The target was ribosome maturation factor RimM from Actinomycetes.

Target sequence: MSQVVARLGKPHGIRGEMTVEVRTDDPDERFTPGATFGTDPDIGTLTLTRARWHRDRLMLTFDEVPDRNRAEEIRNTLITVDVSETDDEDAWYIDDLVGAEVVHSGSVIGTVSAVTPGAAQDLIHVELADSGREVMIPFVEEIVPVVDLDNNRVEIDPPAGLLDM

Starting minibinder sequence: PLSKEEKFEPFLKLYQAIIEKALERGTERPNKLFDKNGKEVSIVDYEKLRKLDPEKLKKLIREDAEIIFKANFQ

Backbone model:
């Protein structure tokens, strides 16, 4: 499934920079250097190298569009992104996280008791089964590599010194 | 043996390394959190954190570390 995010507009200058008509609600998220886009009509993939605002006009430069001649050839082409059915996998209700079993090294060590905002990261509170104590870990992929709410489980991989108190 | 105060500095360094590694990777998986009413409540924005003045970022990291250390080292 693909979603149109912009229509390529007028070339700007001689190096292939183009204005675009934005067709997405969050252009700053979509148009980051390194992003790749499909095209309609299909003229191949475009790789974004630069995005900048000039007043209220968004200007894009692509690796495959090195000069004004190429930009004129592809003017009015729609650029697209693939929309994955799994885009929502990194979205959680706090109520669904609370109560999940916390697994460390293959063993259940406790349950999620709360999730709260921190200053730099969201924090998961874990009530330890062996003591009833509540400990906290940062909600980052390196420390929480698996969130599997279909099985009511969260797997953690804390380094030594984070939880051993 | 170290006091609790003396244990905090190694903990801060550990936590700082964790956060800096997460920012360096440029994770493409934002963790969106929603409350019971369906309102988005996650405040983590890696792009904003990467753009912070390094000293402001260190201050935020220290704030987290103090909260976690107090909870985990009772």
């Amino acid at each position: 499934m693909s979603q149109v995010v912009a229509r390529l507009g007028k070339p700007h200058g001689i190096r292939g920079e183009m204005t675009v008509e934005v067709r997405t609600d969050d252009p700053d998220e979509r148009f980051t250097p390194g992003a790749t886009f499909g095209t309609d009509p299909d003229i191949g993939t475009l790789t974004l190298t630069r995005a900048r605002w000039h007043r209220d006009r968004l200007m894009l430069t692509f690796d495959e569009v090195p000069d004004r001649n190429r930009a004129e050839e592809i003017r009015n082409t729609l650029i697209t992104v693939d929309v994955s059915e799994t885009d929502d996998e990194d979205a959680w209700y706090i109520d669904d996280l609370v109560g999940a079993e916390v697994v460390h090294s293959g063993s259940v060590i406790g349950t999620v008791s709360a999730v709260t905002p921190g200053a730099a990261q969201d924090l998961i509170h874990v009530e330890l089964a062996d003591s009833g104590r509540e400990v906290m870990i940062p909600f980052v992929e390196e420390i929480v590599p698996v969130v599997d709410l279909d099985n009511n489980r969260v797997e953690i991989d804390p380094p030594a010194g984070l939880l051993d108190m | 043996p170290l006091s609790k105060e003396e244990k905090f500095e190694p903990f801060l360094k550990l936590y700082q390394a964790i956060i800096e590694k997460a920012l360096e990777r440029g994770t493409e998986r934002p963790n969106k959190l929603f409350d019971k009413n369906g309102k988005e409540v996650s405040i983590v924005d890696y792009e904003k954190l990467r753009k912070l003045d390094p000293e402001k970022l260190k201050k935020l990291i220290r704030e987290d570390a103090e909260i976690i250390f107090k909870a985990n080292f009772q």

All structures and binding outcomes described here were computed, not measured in a laboratory.

## Design 1: positions 46 and 71

The p.Tyr46Leu/p.Ala71Tyr variant was predicted to bind less tightly than the starting binder, which remained the running best. In helix 3, Tyr71 traded alanine's backbone hydrogen bond to target Arg133 for bonds to His125 and Glu134. In helix 2, Leu46 only grazed target Gln121. The pose shifted, perhaps to accommodate the new ring, but neither substitution was tested alone.

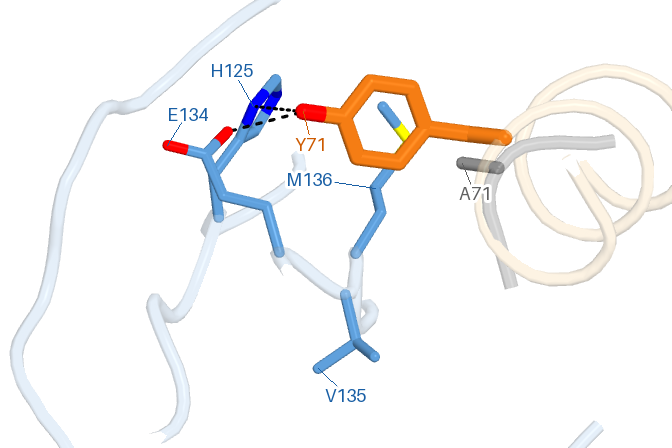
The p.Ala71Tyr site, with the old side chain gray, the new one orange, and target His125, Glu134, Val135 and Met136 blue. Only one of the repeated predictions is pictured each time, with dashes for its possible hydrogen bonds; some don't hold up in repeat predictions, and the text doesn't count them.

## Design 2: position 34

Predicted binding after p.Phe34Leu was unchanged, and phenylalanine stayed. In the loop after helix 1, leucine kept the contacts with target Ala91 and Tyr93 and the backbone hydrogen bonds to Trp92 and Ile94. This pairing apparently did not need an aromatic ring.

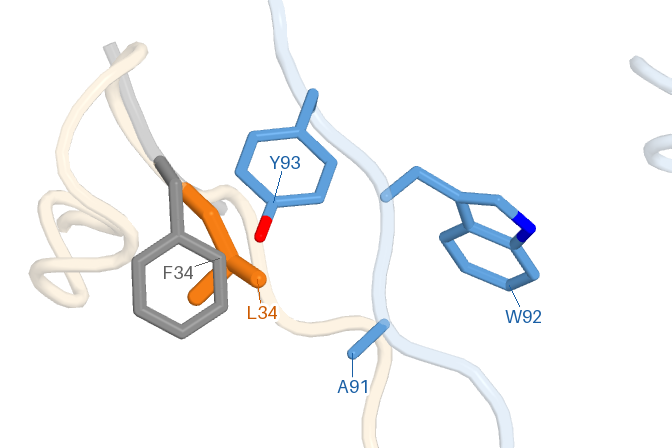
The p.Phe34Leu site with target Ala91, Trp92 and Tyr93.

## Design 3: position 71

With p.Ala71Asn, the modelled binder held the target about as firmly, and alanine stayed. Asparagine still lay against target Met136 but hydrogen-bonded to Glu134's backbone in place of Arg133, seemingly an even trade.

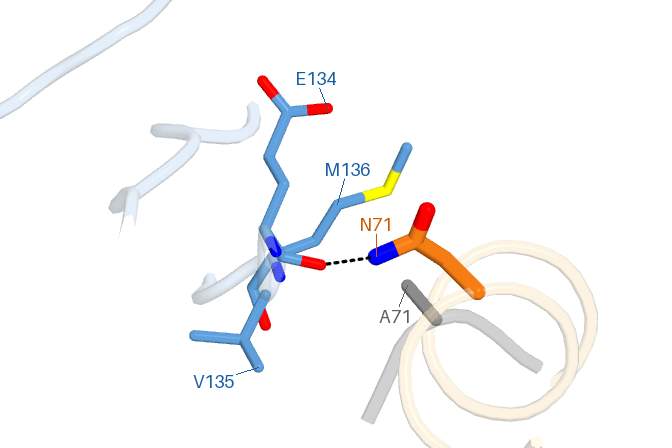
The p.Ala71Asn site with target Glu134, Val135 and Met136.

## Design 4: positions 14, 49 and 68

Bearing p.Leu14Phe/p.Leu49Phe/p.Ile68Val, the binder had similar predicted strength and was not kept. Phe14 in helix 1 still met target Pro159, Gly161 and Leu162, and Val68 in helix 3 still met Leu123 and Met136. Phe49 in helix 2 made fuller contact with target Ala120. These surfaces seemed to tolerate different hydrophobic side chains.

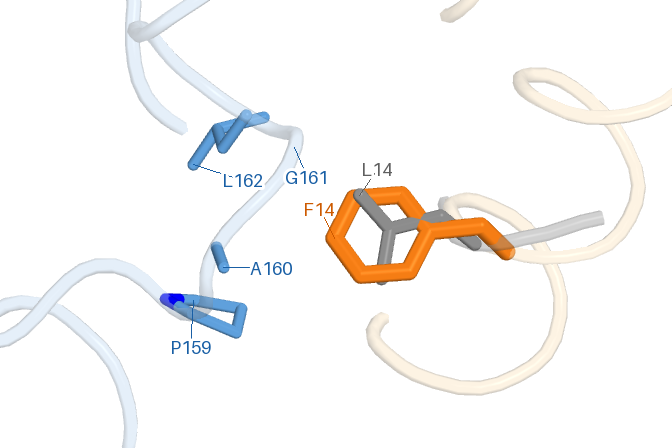
The p.Leu14Phe site with target Pro159 through Leu162.

## Design 5: positions 60 and 67

According to the structural model, p.Leu60Phe/p.Ile67Trp left binding about the same, and neither was kept. In helix 3, Phe60 extended from target Ala119 to Ala120, and Trp67 from Met136 to Leu123. The pose shifted and helix 1 exchanged contacts, possibly offsetting the extra packing.

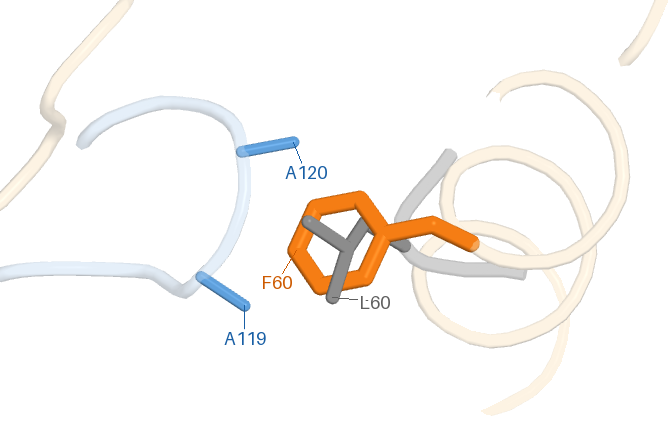
The p.Leu60Phe site with target Ala119 and Ala120.

## Design 6: positions 34, 60 and 73

The p.Phe34Leu/p.Leu60Lys/p.Phe73Pro variant was predicted to bind less tightly and was dropped. Leu34 had been neutral alone, which pointed to the other substitutions. Lys60 loosened leucine's hydrophobic contact with target Ala119. Pro73 gained packing against target Arg133 and Val135 but may have distorted the end of helix 3, where binder Asn72 lost its hydrogen bond to Arg133.

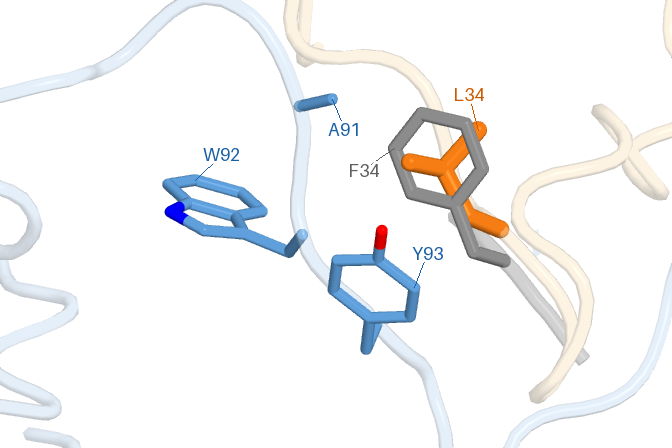
The p.Phe34Leu site beside target Ala91 through Tyr93.

## Design 7: positions 30 and 63

Computed binding after p.Pro30Arg/p.Glu63Leu was essentially unchanged, so the running best stood. Loop residue Pro30 had skimmed target Asp90, whereas arginine lay against Glu141. In helix 3, Leu63 met target Ala119 as glutamate had, suggesting little need for more hydrophobicity there.

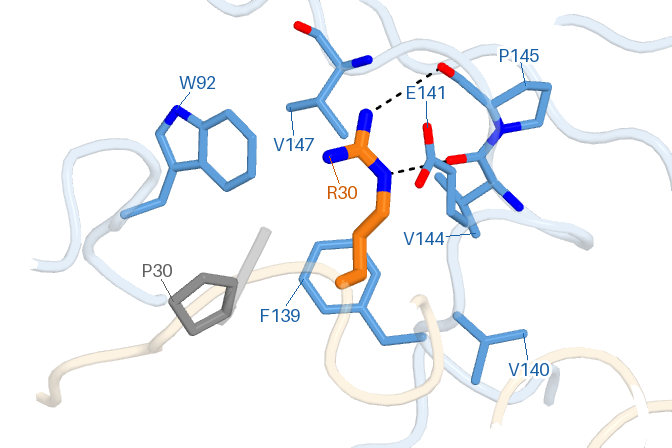
The p.Pro30Arg site with target residues including Trp92, Phe139 and Glu141.

## Design 8: positions 30 and 32

With p.Pro30Thr/p.Lys32Arg, the binder was predicted to hold the target more firmly and became the running best. Thr30 made a backbone hydrogen bond to target Asp90, while Arg32 preserved lysine's backbone pairing with Asp90 and Trp92. Removing proline may have let the loop settle, though neither substitution was isolated. Binder Arg25 gained a salt bridge to target Glu142, but that had also appeared in design 7 without benefit.

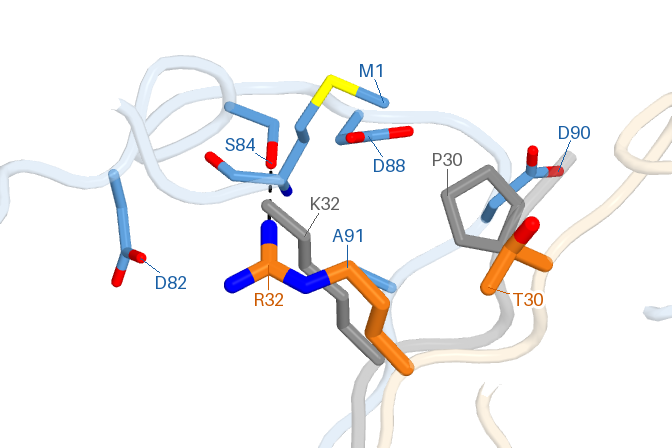
The p.Pro30Thr/p.Lys32Arg sites with target residues including Asp88, Asp90 and Ala91.

## Design 9: positions 10, 45 and 68

Bearing p.Pro10Ile/p.Asp45Thr/p.Ile68Val, the binder was predicted to bind more strongly, and all were carried forward. Positions 10, in helix 1, and 45, in a loop, had no stable target contact before or after. Val68 kept isoleucine's partners, target Leu123 and Met136. These contacts did not explain the gain, although replacing a helical proline may have helped indirectly.

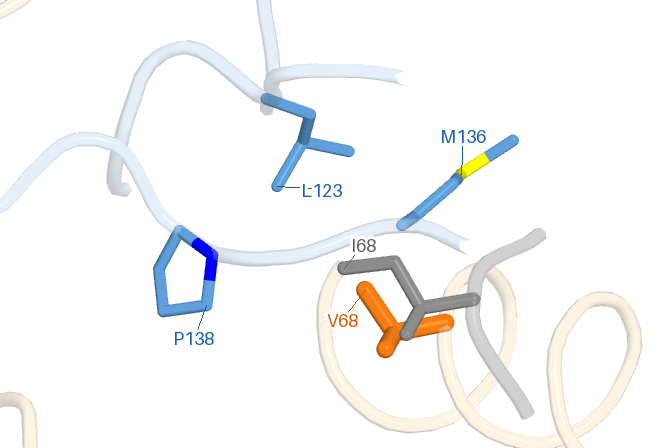
The p.Ile68Val site with target Leu123, Met136 and Pro138.

## Design 10: positions 19, 33 and 60

In the model, p.Ile19Ala/p.Leu33Ala/p.Leu60Phe decreased binding and was dropped. Loop residue Leu33 had nestled among target Trp92, Ile94, Val115, Asp122 and Phe139; in the shifted pose, alanine met only Gln3. Ala19 in helix 1 lost target Pro138, while Phe60 kept leucine's partners. Lost hydrophobic packing was the likeliest cause.

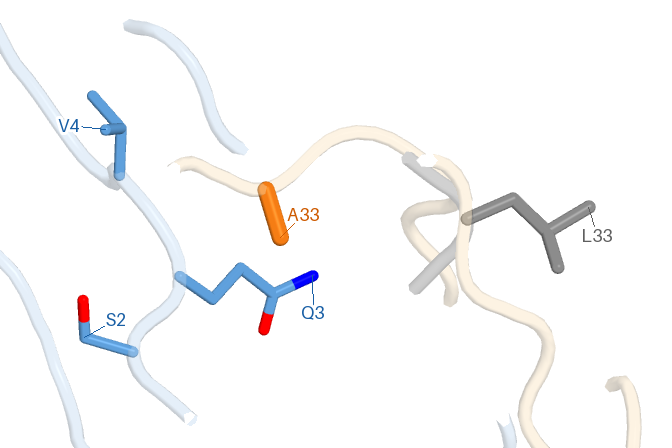
The p.Leu33Ala site with target Ser2, Gln3 and Val4.

## Design 11: positions 15 and 38

The p.Tyr15Phe/p.Gly38Val variant was expected to bind less tightly and was set aside. In helix 1, Phe15 kept target Pro138 but exchanged Leu162 for Gln121. Val38 added packing against target Gln3 and Val4, yet may have restricted a loop that needed glycine's flexibility. Either could have been responsible.

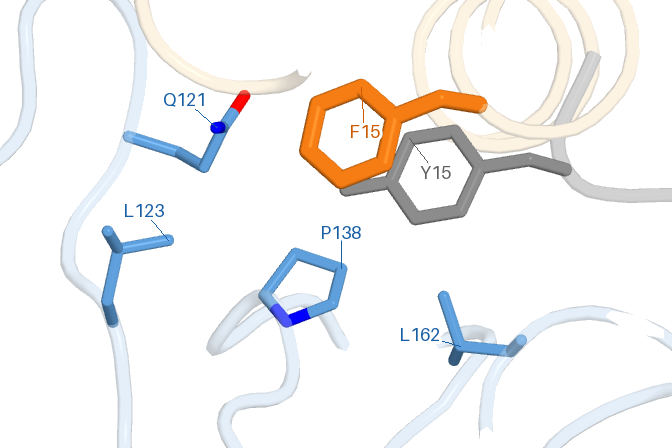
The p.Tyr15Phe site with target Gln121, Leu123, Pro138 and Leu162.

## Design 12: positions 29 and 37

Predicted binding after p.Arg29Val/p.Asn37Tyr was about the same, and neither loop substitution was kept. Val29 met target Asp88, giving up arginine's contact with Asp90 and hydrogen bond to Val144's backbone. Previously unengaged, position 37 now brushed target Val4. Arginine's interactions seemed dispensable in this setting.

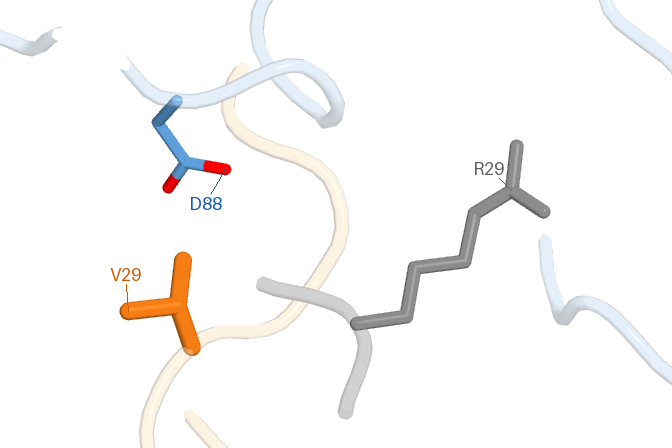
The p.Arg29Val site with target Asp88.

## Design 13: positions 28 and 46

With p.Glu28Met/p.Tyr46Glu, the modelled binder held the target more firmly and became the running best. Loop residue Glu28 had sat near the like charge of target Glu141; methionine instead rested against Gln121 and Val140. Binder Thr27 gained backbone pairing with target Glu141, while Glu46 lost tyrosine's marginal contacts. Relief of repulsion was a plausible explanation, though Met28 was not tested alone.

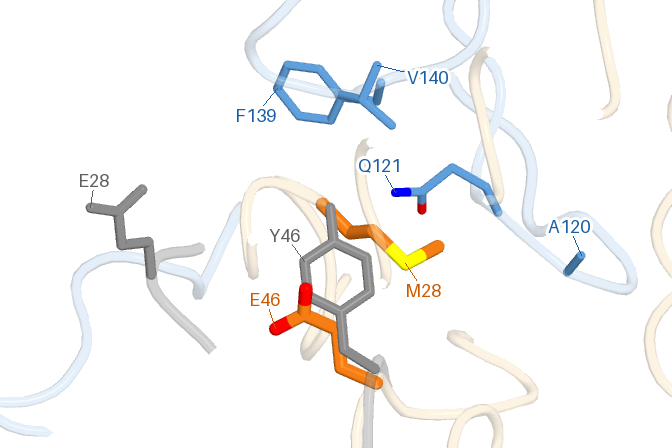
The p.Glu28Met/p.Tyr46Glu sites with target Ala120, Gln121, Phe139 and Val140.

## Design 14: positions 33 and 64

Bearing p.Leu33His/p.Asp64Ser, the binder was predicted to bind less strongly and was not kept. His33 hydrogen-bonded to target Asp122 but lost Trp92 and Val115. In helix 3, Ser64 kept bonds to the backbone of target Ala119 and Ala120, but lost aspartate's bond to Gln121 and its packing. Both reduced hydrophobic contact and serine's shorter reach could have contributed.

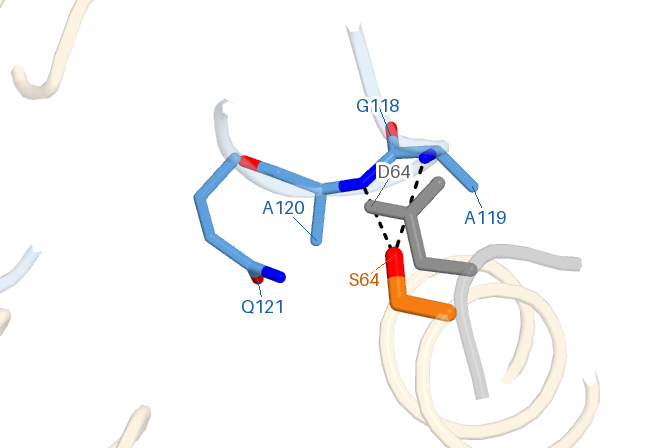
The p.Asp64Ser site with target Gly118 through Gln121.

## Design 15: positions 15 and 34

According to the model, p.Tyr15Phe/p.Phe34Pro decreased binding, so the running best stood. Pro34 retained only target Gln3, losing Ala91, Tyr93 and the backbone pairing with Trp92 and Ile94. Unlike the tolerated leucine, proline has no amide hydrogen, which probably disrupted that pairing. Phe15 again lost target Leu162 and may have shared responsibility.

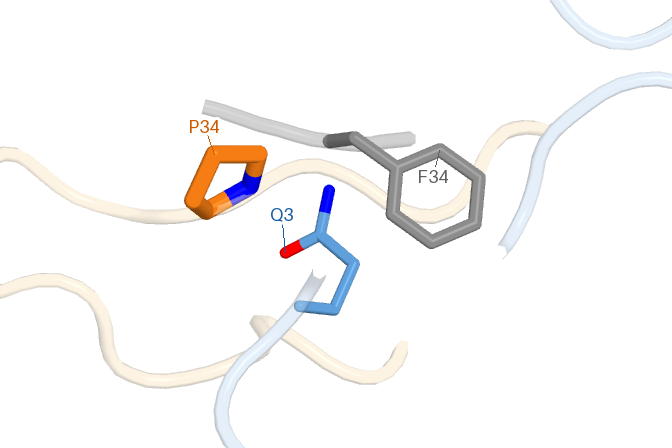
The p.Phe34Pro site with target Gln3.

## Design 16: position 40

The p.Glu40Pro variant was predicted to bind more tightly and was kept. Proline surrendered glutamate's hydrogen bond to target Gln3 and made no lasting contact, so the benefit was presumably indirect, perhaps from stiffening the loop. Elsewhere, binder Met28 gained a backbone hydrogen bond to target Gln121.

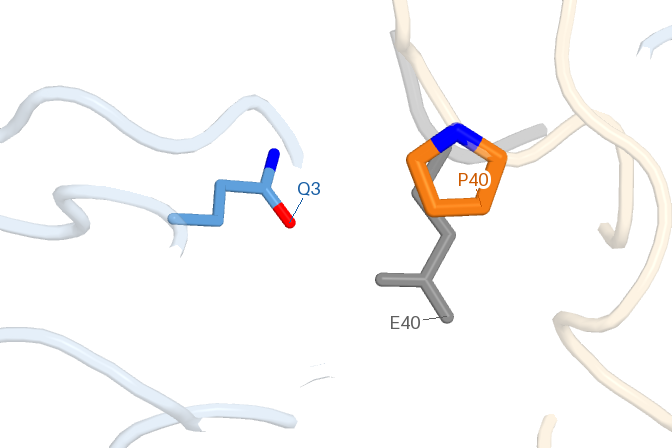
The p.Glu40Pro site with target Gln3.

## The overall best and its lessons

Design 16 was the overall best, with far better predicted binding than the start. It carried p.Pro10Ile/p.Glu28Met/p.Pro30Thr/p.Lys32Arg/p.Glu40Pro/p.Asp45Thr/p.Tyr46Glu/p.Ile68Val.

Final sequence: PLSKEEKFEIFLKLYQAIIEKALERGTMRTNRLFDKNGKPVSIVTEEKLRKLDPEKLKKLIREDAEIVFKANFQ

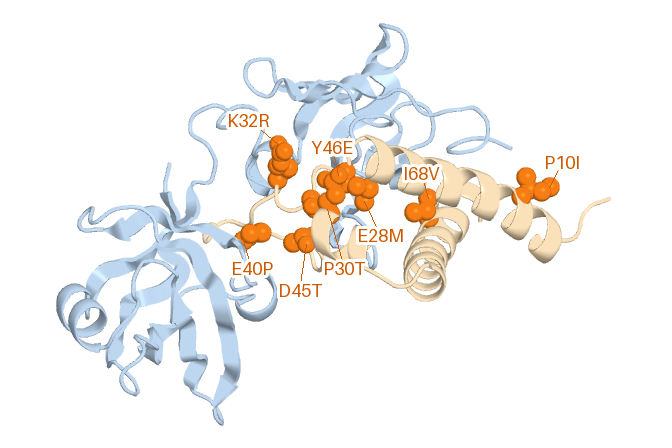
The whole final complex, with the target pale blue, the binder pale orange and substituted side chains as orange spheres.

In the binder's long loop, the predictions favored a substantial hydrophobic residue at 33, against target Trp92 and Phe139, and a backbone at 32 and 34 able to pair with target Trp92 and Ile94. Phenylalanine or leucine served at 34. They also favored uncharged Met28, Thr30 with Arg32, and Pro40, the only gain traced to a single substitution.

In the helices, the favored designs kept Asp64 bonded to the backbone of target Ala119 through Gln121, with a hydrophobic residue at 60 alongside. Binder Leu14, Tyr15 and Ile18 covered the patch around target Leu162, and hydrophobic residues at 67 and 68 covered target Met136. Designs with larger side chains at 14, 49, 60 or 67 brought no predicted gain.

The predictions disfavored alanine or histidine at 33, proline at 34, phenylalanine at 15, lysine at 60, serine at 64 and tyrosine at 71, although each appeared only alongside other substitutions.